# Substitutions in a minibinder against adenylate kinase

The target is an adenylate kinase from the Terrabacteria group. Its binding site combines helices bearing hydrophobic side chains and arginines, tryptophan-bearing strands, and glycine-rich loops.

Target sequence: MSTRARRTASRGGRRSDRVSVVGSTGSGKTTFARELARRLGVLHVELDALNWGPNWTMVPLEVFKERVARAVEGDRWVIDGNYGGRGARELVWSRADTVIWLDPPLPIIFARLFGRAIRRTRTAEELWPGTGNRETYRSQFLSRDSLFWWAFKTHRRRRRELQLILARPEYAHLAVHRFRRPVEAEAWLSREPATAP

Starting 79-residue binder: MTYKEAEKKLLDMLLSGDSDNAELTYKLLKYFRDKGIITSEEFKEFLSKGGDEFFVLILFNPKYREVFLEFMKEEFGLE

Predicted complex (target, then binder):
Amino acid sequence: MSTRARRTASRGGRRSDRVSVVGSTGSGKTTFARELARRLGVLHVELDALNWGPNWTMVPLEVFKERVARAVEGDRWVIDGNYGGRGARELVWSRADTVIWLDPPLPIIFARLFGRAIRRTRTAEELWPGTGNRETYRSQFLSRDSLFWWAFKTHRRRRRELQLILARPEYAHLAVHRFRRPVEAEAWLSREPATAP
Amino acid sequence: MTYKEAEKKLLDMLLSGDSDNAELTYKLLKYFRDKGIITSEEFKEFLSKGGDEFFVLILFNPKYREVFLEFMKEEFGLE
């Protein structure tokens, strides 16, 4: 069964064919993008994966941009990641029809980041070394007003910058869905028909 | 670049999740590996995940933070 026929049959007349999924660390963008691609029956591309050559060496910028250009050539895809500083965002958004912006508040982001860090044995030991060190880590994180304040300001600044970029006339063709709560993103995802691949 | 600017850059790297900062993240992870702070296996693992767990370690581990600041001095000429 062709992938094209399956996607057409499952849609009931409504399509998000070329979707860019963006969000900060801890936003859940890769998990969301993977599930969306599965539901739509389309290719999922992680922009991070396009950076790397053999033995985890970073590819030259021109190779990266060519890989991105190739990834967006198709008519149907889901791409997660932003890479504005390496030119990927401009290439992706010129071809996308939809942007999903996962934009949870900072506490949710940090809870997800801490959860991942705790699961690593070496990382957990360095974050929670002994009883006193555990209290030290919590105190340093929560009681270091300048770090917490700058994390909050940085998060607000990045949100504002992205909103301004998305408002540029060259991106007027994008259907933008910004989700500040995980339940909103999940609800949107559930409205995409999860019919047979 | 000032120390405050270096801290702001760390937060930008952490919160971006991908990459406006991909080249710098690679250089930083390589610096940690070359100094023996992380193993080659840890280097590959952190890099495959865009560095996000690594940046959390820098925020909360004093040794990682010290090495990060040393890197920023060498890369950007901090005073």

All structures are predicted, and each effect comes from comparing computed interfaces rather than from measurement. Each round modifies the baseline, the best design so far. Substituted residues belong to the binder, and the partners they touch belong to the target.

## Round 1: S40E+K49H

Neither Ser40 in helix 3 nor loop residue Lys49 touches the target consistently. With these substitutions, the target is predicted to find the binder an essentially unchanged partner. The new side chains also lack steady contacts, which probably explains why. The baseline stays.

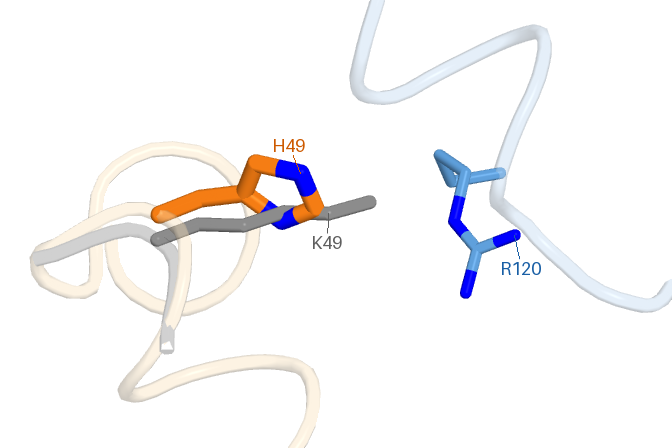
K49H near target Arg120, with the old side chain gray, the new one orange and target residues blue. Throughout, dashed lines are the polar contacts of just the one model drawn; the text goes by what most predictions agree on, which may be fewer bonds.

## Round 2: Y3R+D18N

Tyr3 in helix 1 has no steady partner, while loop residue Asp18 lies against target Gly81, Asn82 and Tyr83. In silico, the pair should raise affinity, and it is carried forward. Arg3 grazes Ser139 and Gln140, and Asn18 trades a hydrogen bond to the Asn82 backbone for one to Tyr83. Removing a negative charge near target Asp48 may help, though neither substitution is tested alone.

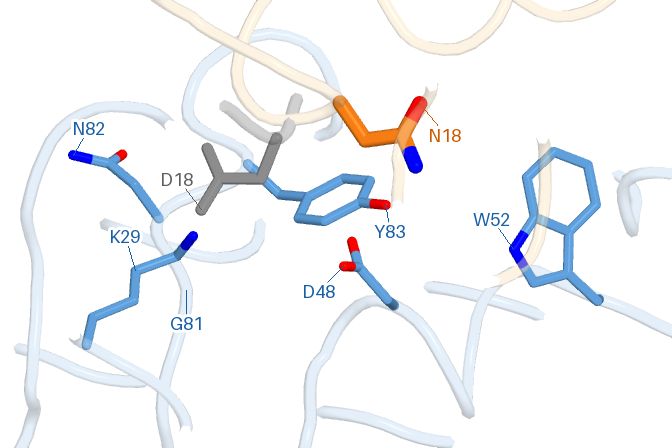
D18N with target Asp48, Asn82 and Tyr83.

## Round 3: K8W+D52H

Lys8 in helix 1 rests on target Trp150. Asp52 in helix 4 touches Thr25 and Leu113 and forms a salt bridge with Arg116. The variant is predicted to roughly match the baseline, which stays. Trp8 adds a hydrogen bond to Thr154, and His52 replaces the salt bridge with a hydrogen bond, so gains and losses may cancel.

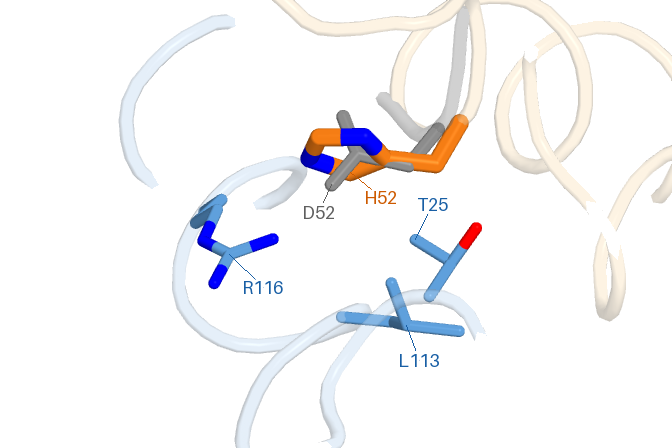
D52H with target Thr25, Leu113 and Arg116.

## Round 4: K8R+K44R

Lys8 contacts target Trp150, and Lys44 in helix 3 contacts Trp56. The substitutions leave an about equally good binder in the model and are not kept. Both arginines touch the same tryptophans, as might be expected when one long cation replaces another.

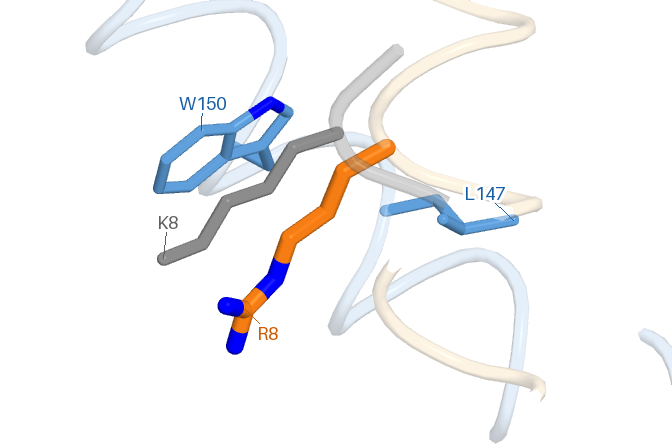
K8R with target Leu147 and Trp150.

## Round 5: E7Q+D52S

Glu7 in helix 1 touches target Leu142, and Asp52 pairs with Arg116. When the substitutions are modeled, the complex is stabilized, giving a new baseline. Gln7 also reaches Leu147, while Ser52 only brushes Thr25 and Leu113. The salt bridge appears dispensable, and a neutral residue may suit the leucines around position 7.

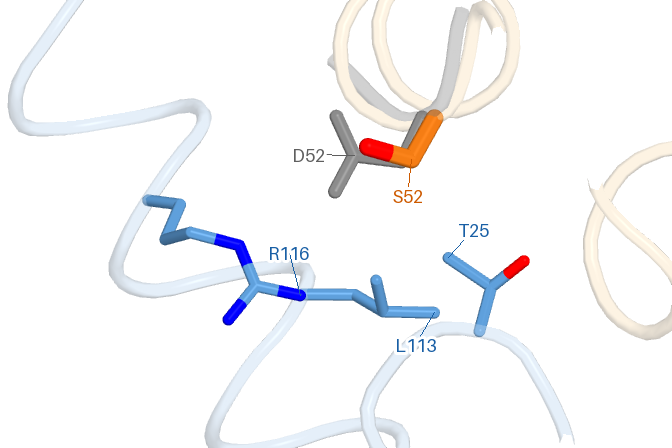
D52S with target Thr25, Leu113 and Arg116.

## Round 6: S19L+E45Y+V56L

Loop residue Ser19 makes backbone hydrogen bonds with target Gly84 and Gly85. Glu45 in helix 3 pairs with Arg120, and Val56 in helix 4 sits against Leu113, Phe114 and Ala117. The target is expected to find this variant a looser partner, so it is dropped.

Leu19 shifts to Asn51 and Tyr83, Tyr45 touches Arg120 without a salt bridge, and Leu56 exchanges Ala117 for Phe110. Lost backbone bonds to the glycines and to target Thr25 may account for the decline.

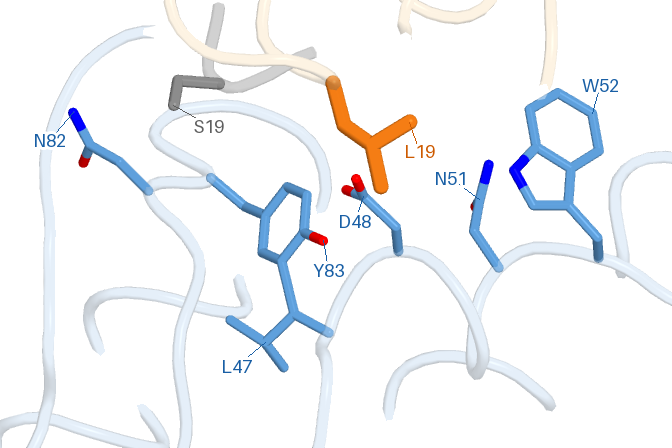
S19L with target Asn51, Asn82 and Tyr83.

## Round 7: D12Y+L47W+E53F

Asp12 in helix 1 pairs with target Arg157 and Arg158, Leu47 in helix 3 touches Trp52 and Trp56, and Glu53 in helix 4 pairs with Arg120. Computationally, the trio should raise affinity, and it becomes the baseline.

Trp47 adds contact with Met58 and a hydrogen bond to Asp48. Tyr12 lies along Thr154, Arg157 and Arg158, and Phe53 covers Ala117 and Arg120. Broader packing plausibly outweighs the lost salt bridges.

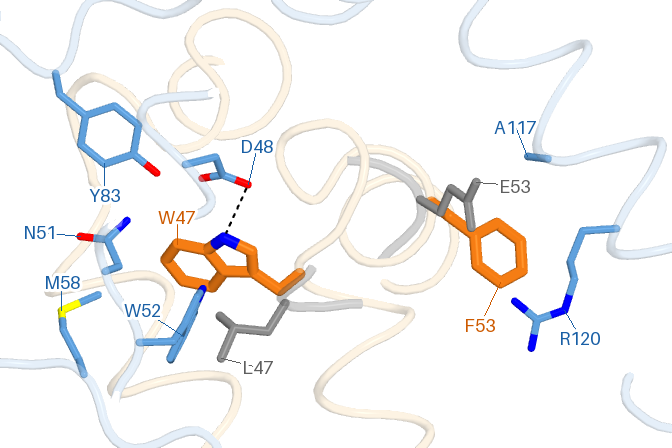
L47W+E53F with target Asp48, Trp52, Met58, Ala117 and Arg120.

## Round 8: N18D+F53E

Asn18 now lightly contacts target Asp48 and Tyr83, while Phe53 covers Ala117 and Arg120. This double reversion is predicted to fall far below the baseline and is discarded. Asp18 regains its bond to the Asn82 backbone, and Glu53 touches only Arg116. Binder Leu15 and Gly17 lose backbone bonds to Thr25, suggesting that the loop is displaced.

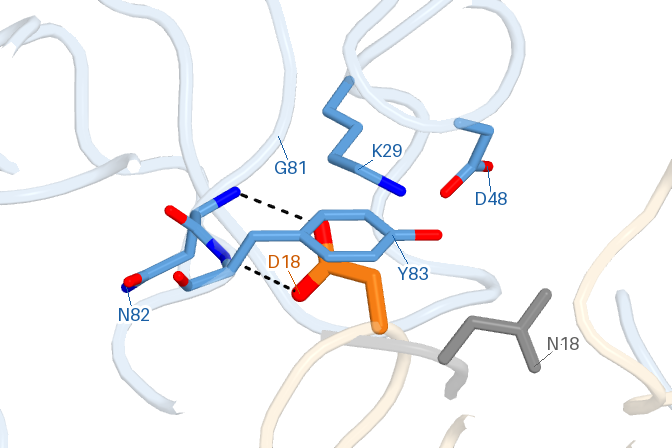
N18D with target Asp48, Asn82 and Tyr83.

## Round 9: K8R+W47L+S52D

Lys8 touches target Trp150, Trp47 spans Asp48, Trp52, Trp56 and Met58, and Ser52 now hydrogen-bonds to Arg116. These substitutions leave a weaker predicted binder, so the baseline holds. Arg8 keeps Trp150 and Asp52 recovers its salt bridge, but Leu47 reaches only the two tryptophans. Since K8R is tolerated in round 4, the other two are likelier causes.

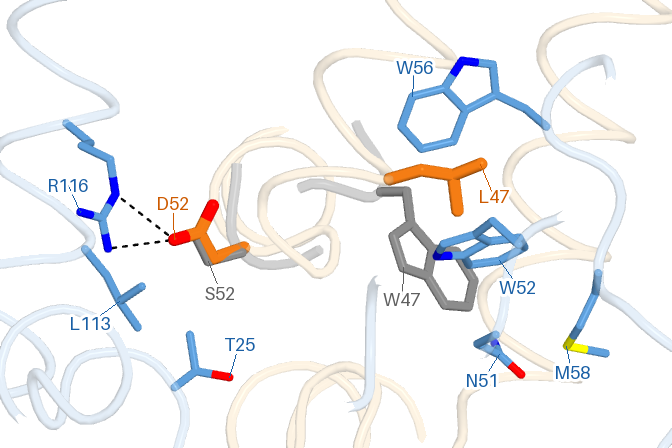
W47L+S52D with target Trp52, Trp56, Met58 and Arg116.

## Round 10: K4Q+K8F+F46D

In helix 1, Lys4 touches target Leu142 and Lys8 touches Trp150. Phe46 in helix 3 has no steady target contact. The modeled complex is destabilized, and the set is dropped. Gln4 and Phe8 both meet Trp150, and Asp46 skims Arg120. Neighboring binder Trp47 loses Asp48, so removing Phe46 may unsettle helix 3.

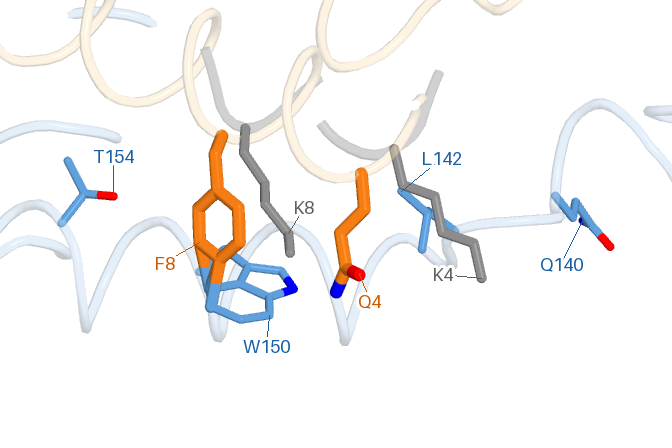
K4Q+K8F with target Leu142, Trp150 and Thr154.

## Round 11: K8E+S19D+F53T

Lys8 rests on target Trp150, Ser19 on Tyr83, and Phe53 on Ala117 and Arg120. The target is predicted to find this variant a tighter partner, and all three are kept.

Glu8 and Thr53 retain their predecessors' partners. Asp19 hydrogen-bonds to the backbones of Asn82 and Tyr83, while its own backbone bonds with Gly84 and Gly85. Carboxylates suit exposed backbone NH groups, making this network a plausible explanation, though S19D is not isolated.

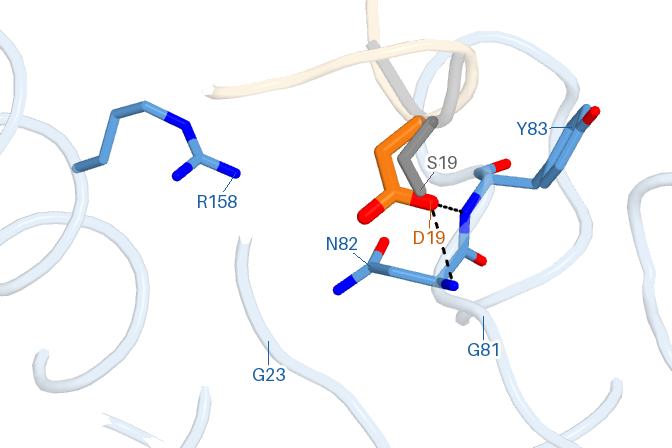
S19D with target Gly81, Asn82 and Tyr83.

## Round 12: E8K+N18D+D19S

Glu8 touches target Trp150, Asn18 hydrogen-bonds to Asp48 and Tyr83, and Asp19 engages the backbone from Asn82 to Gly85. In silico, reverting all three should lower affinity sharply, so the baseline stands.

Lys8 keeps Trp150, Asp18 scarcely reaches Tyr83, and Ser19 bonds to Gly85 and Arg86. Backbone bonds to Thr25 disappear, as in round 8. Both large losses include N18D, which implicates it without proving it responsible.

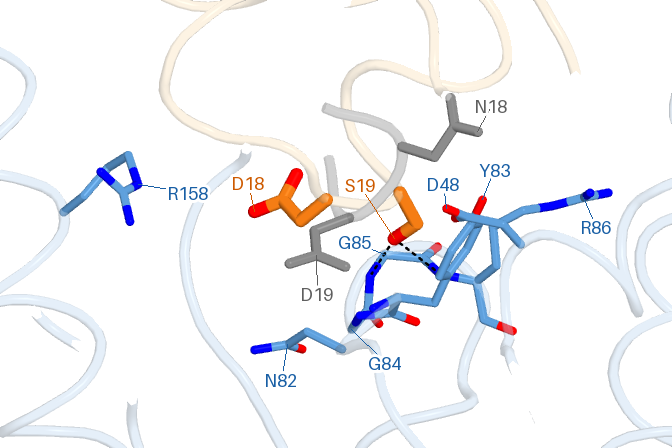
N18D+D19S with target Asp48, Asn82, Tyr83, Gly85 and Arg86.

## Round 13: Y12D+W47I

Tyr12 lies along target Thr154, Arg157 and Arg158, and Trp47 contacts Trp52, Trp56 and Met58. The variant is computed to bind about as well as the baseline, which stays. Asp12 restores both salt bridges, while Ile47 keeps the tryptophans but loses Met58 and a bond to the Trp56 backbone. These effects may offset each other.

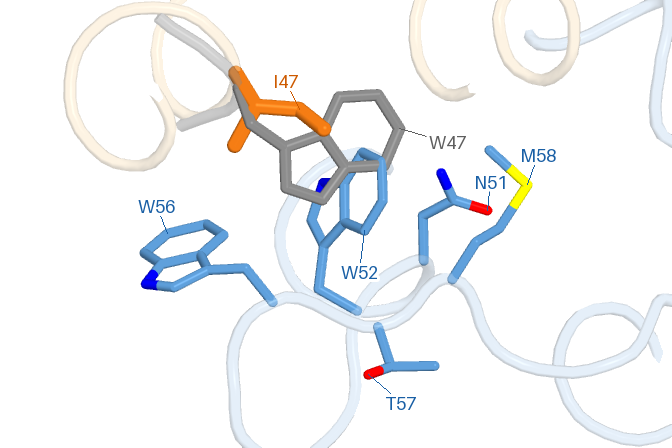
W47I with target Trp52, Trp56 and Met58.

## Round 14: L11I+Y12D+W47I

The same pair is joined by a substitution at Leu11 in helix 1, which touches target Leu147 and Trp150. Together they leave a comparable predicted binder and are not adopted. Asp12 and Ile47 behave as before, and Ile11 meets Trp150, Ala151 and Thr154. This patch seems to accept either aliphatic shape.

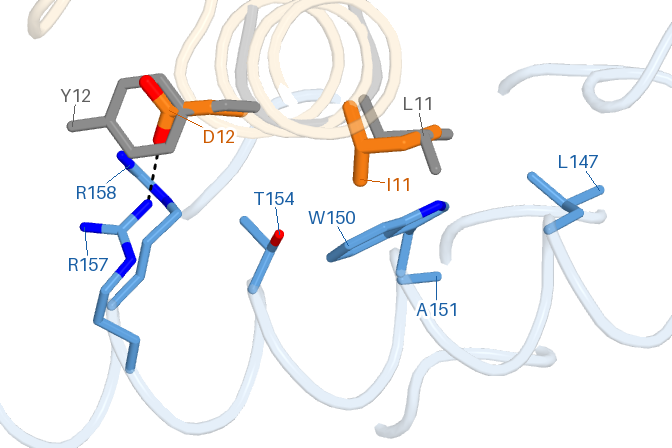
L11I+Y12D with target Trp150, Ala151, Thr154, Arg157 and Arg158.

## Round 15: L14V+W47L

Leu14 in helix 1 touches target Leu113 and bonds through its backbone to Thr25. Trp47 contacts Trp52, Trp56 and Met58. Modeling these substitutions destabilizes the complex, and the baseline remains.

Val14 only grazes Thr25, Phe110 and Leu113, and Leu47 again misses Met58. Shorter side chains probably fill both patches less well, though their separate costs are unknown.

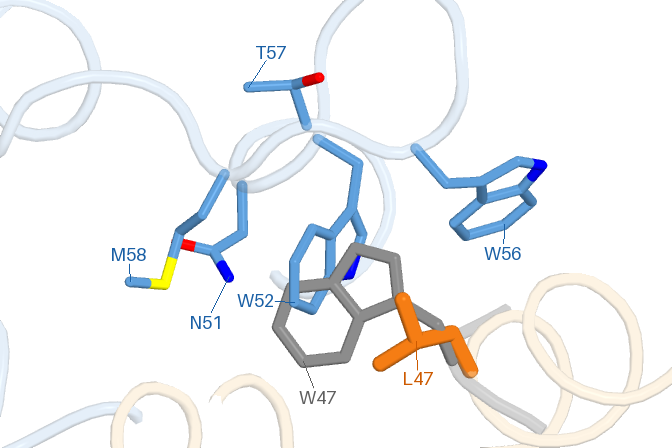
W47L with target Trp52, Trp56 and Met58.

## Round 16: Q7L+Y12D+G51S

Gln7 touches target Phe141 and bonds to its backbone, Tyr12 lies along Thr154, Arg157 and Arg158, and loop residue Gly51 has no steady partner. The target is expected to find this variant a tighter partner, making it the baseline.

Leu7 nestles against Phe141 and Trp150, Asp12 regains its salt bridges, and Ser51 makes no lasting contact. Hydrophobic packing and charge pairing may both contribute, this time with binder Trp47 retained.

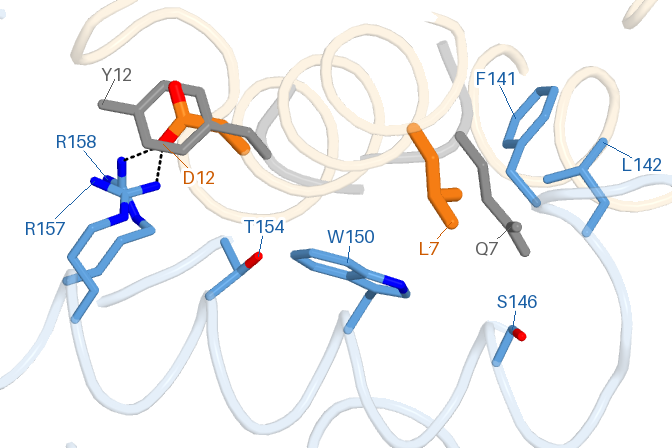
Q7L+Y12D with target Phe141, Trp150, Arg157 and Arg158.

## The resulting design

The best design comes from round 16 and is predicted to bind far better than the start, with a confidently modeled interface. Its net substitutions are Y3R+E7L+K8E+D18N+S19D+L47W+G51S+D52S+E53T.

Final sequence: MTRKEALEKLLDMLLSGNDDNAELTYKLLKYFRDKGIITSEEFKEFWSKGSSTFFVLILFNPKYREVFLEFMKEEFGLE

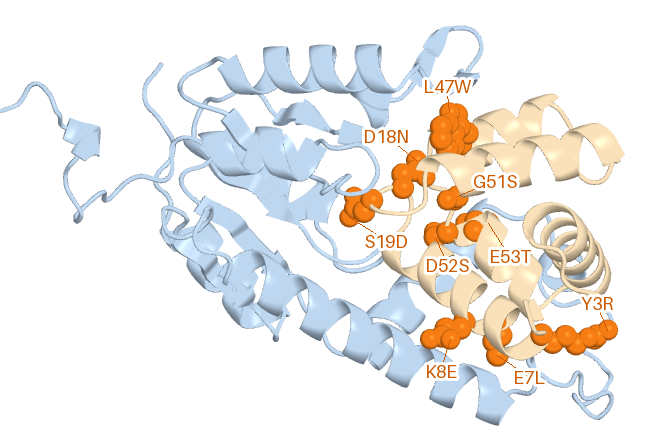
The final complex, with the target pale blue, the binder pale orange and side chains that differ from the start as orange spheres.

## What this target wants

Because substitutions come in groups, preferences at single positions are inferences. The predictions favor a binder loop with neutral Asn18 beside target Tyr83 and acidic Asp19 against the backbone from Asn82 to Gly85, along with backbone bonds from binder residues 14, 15 and 17 to target Thr25.

In the binder's helices, they favor aliphatic residues at 7 and 11 near target Trp150, leucine at 14, and aspartate at 12 facing Arg157 and Arg158, although tyrosine also serves there. Tryptophan at 47 suits target Trp52, Trp56 and Met58, with isoleucine tolerated alongside Asp12. Small, neutral side chains suffice at binder positions 52 and 53 despite the nearby arginines.

The predictions disfavor combinations that restore Asp18, put leucine at 19, replace Phe46 with aspartate, or return Trp47 to leucine. The steepest predicted losses accompany broken backbone bonds to target Thr25.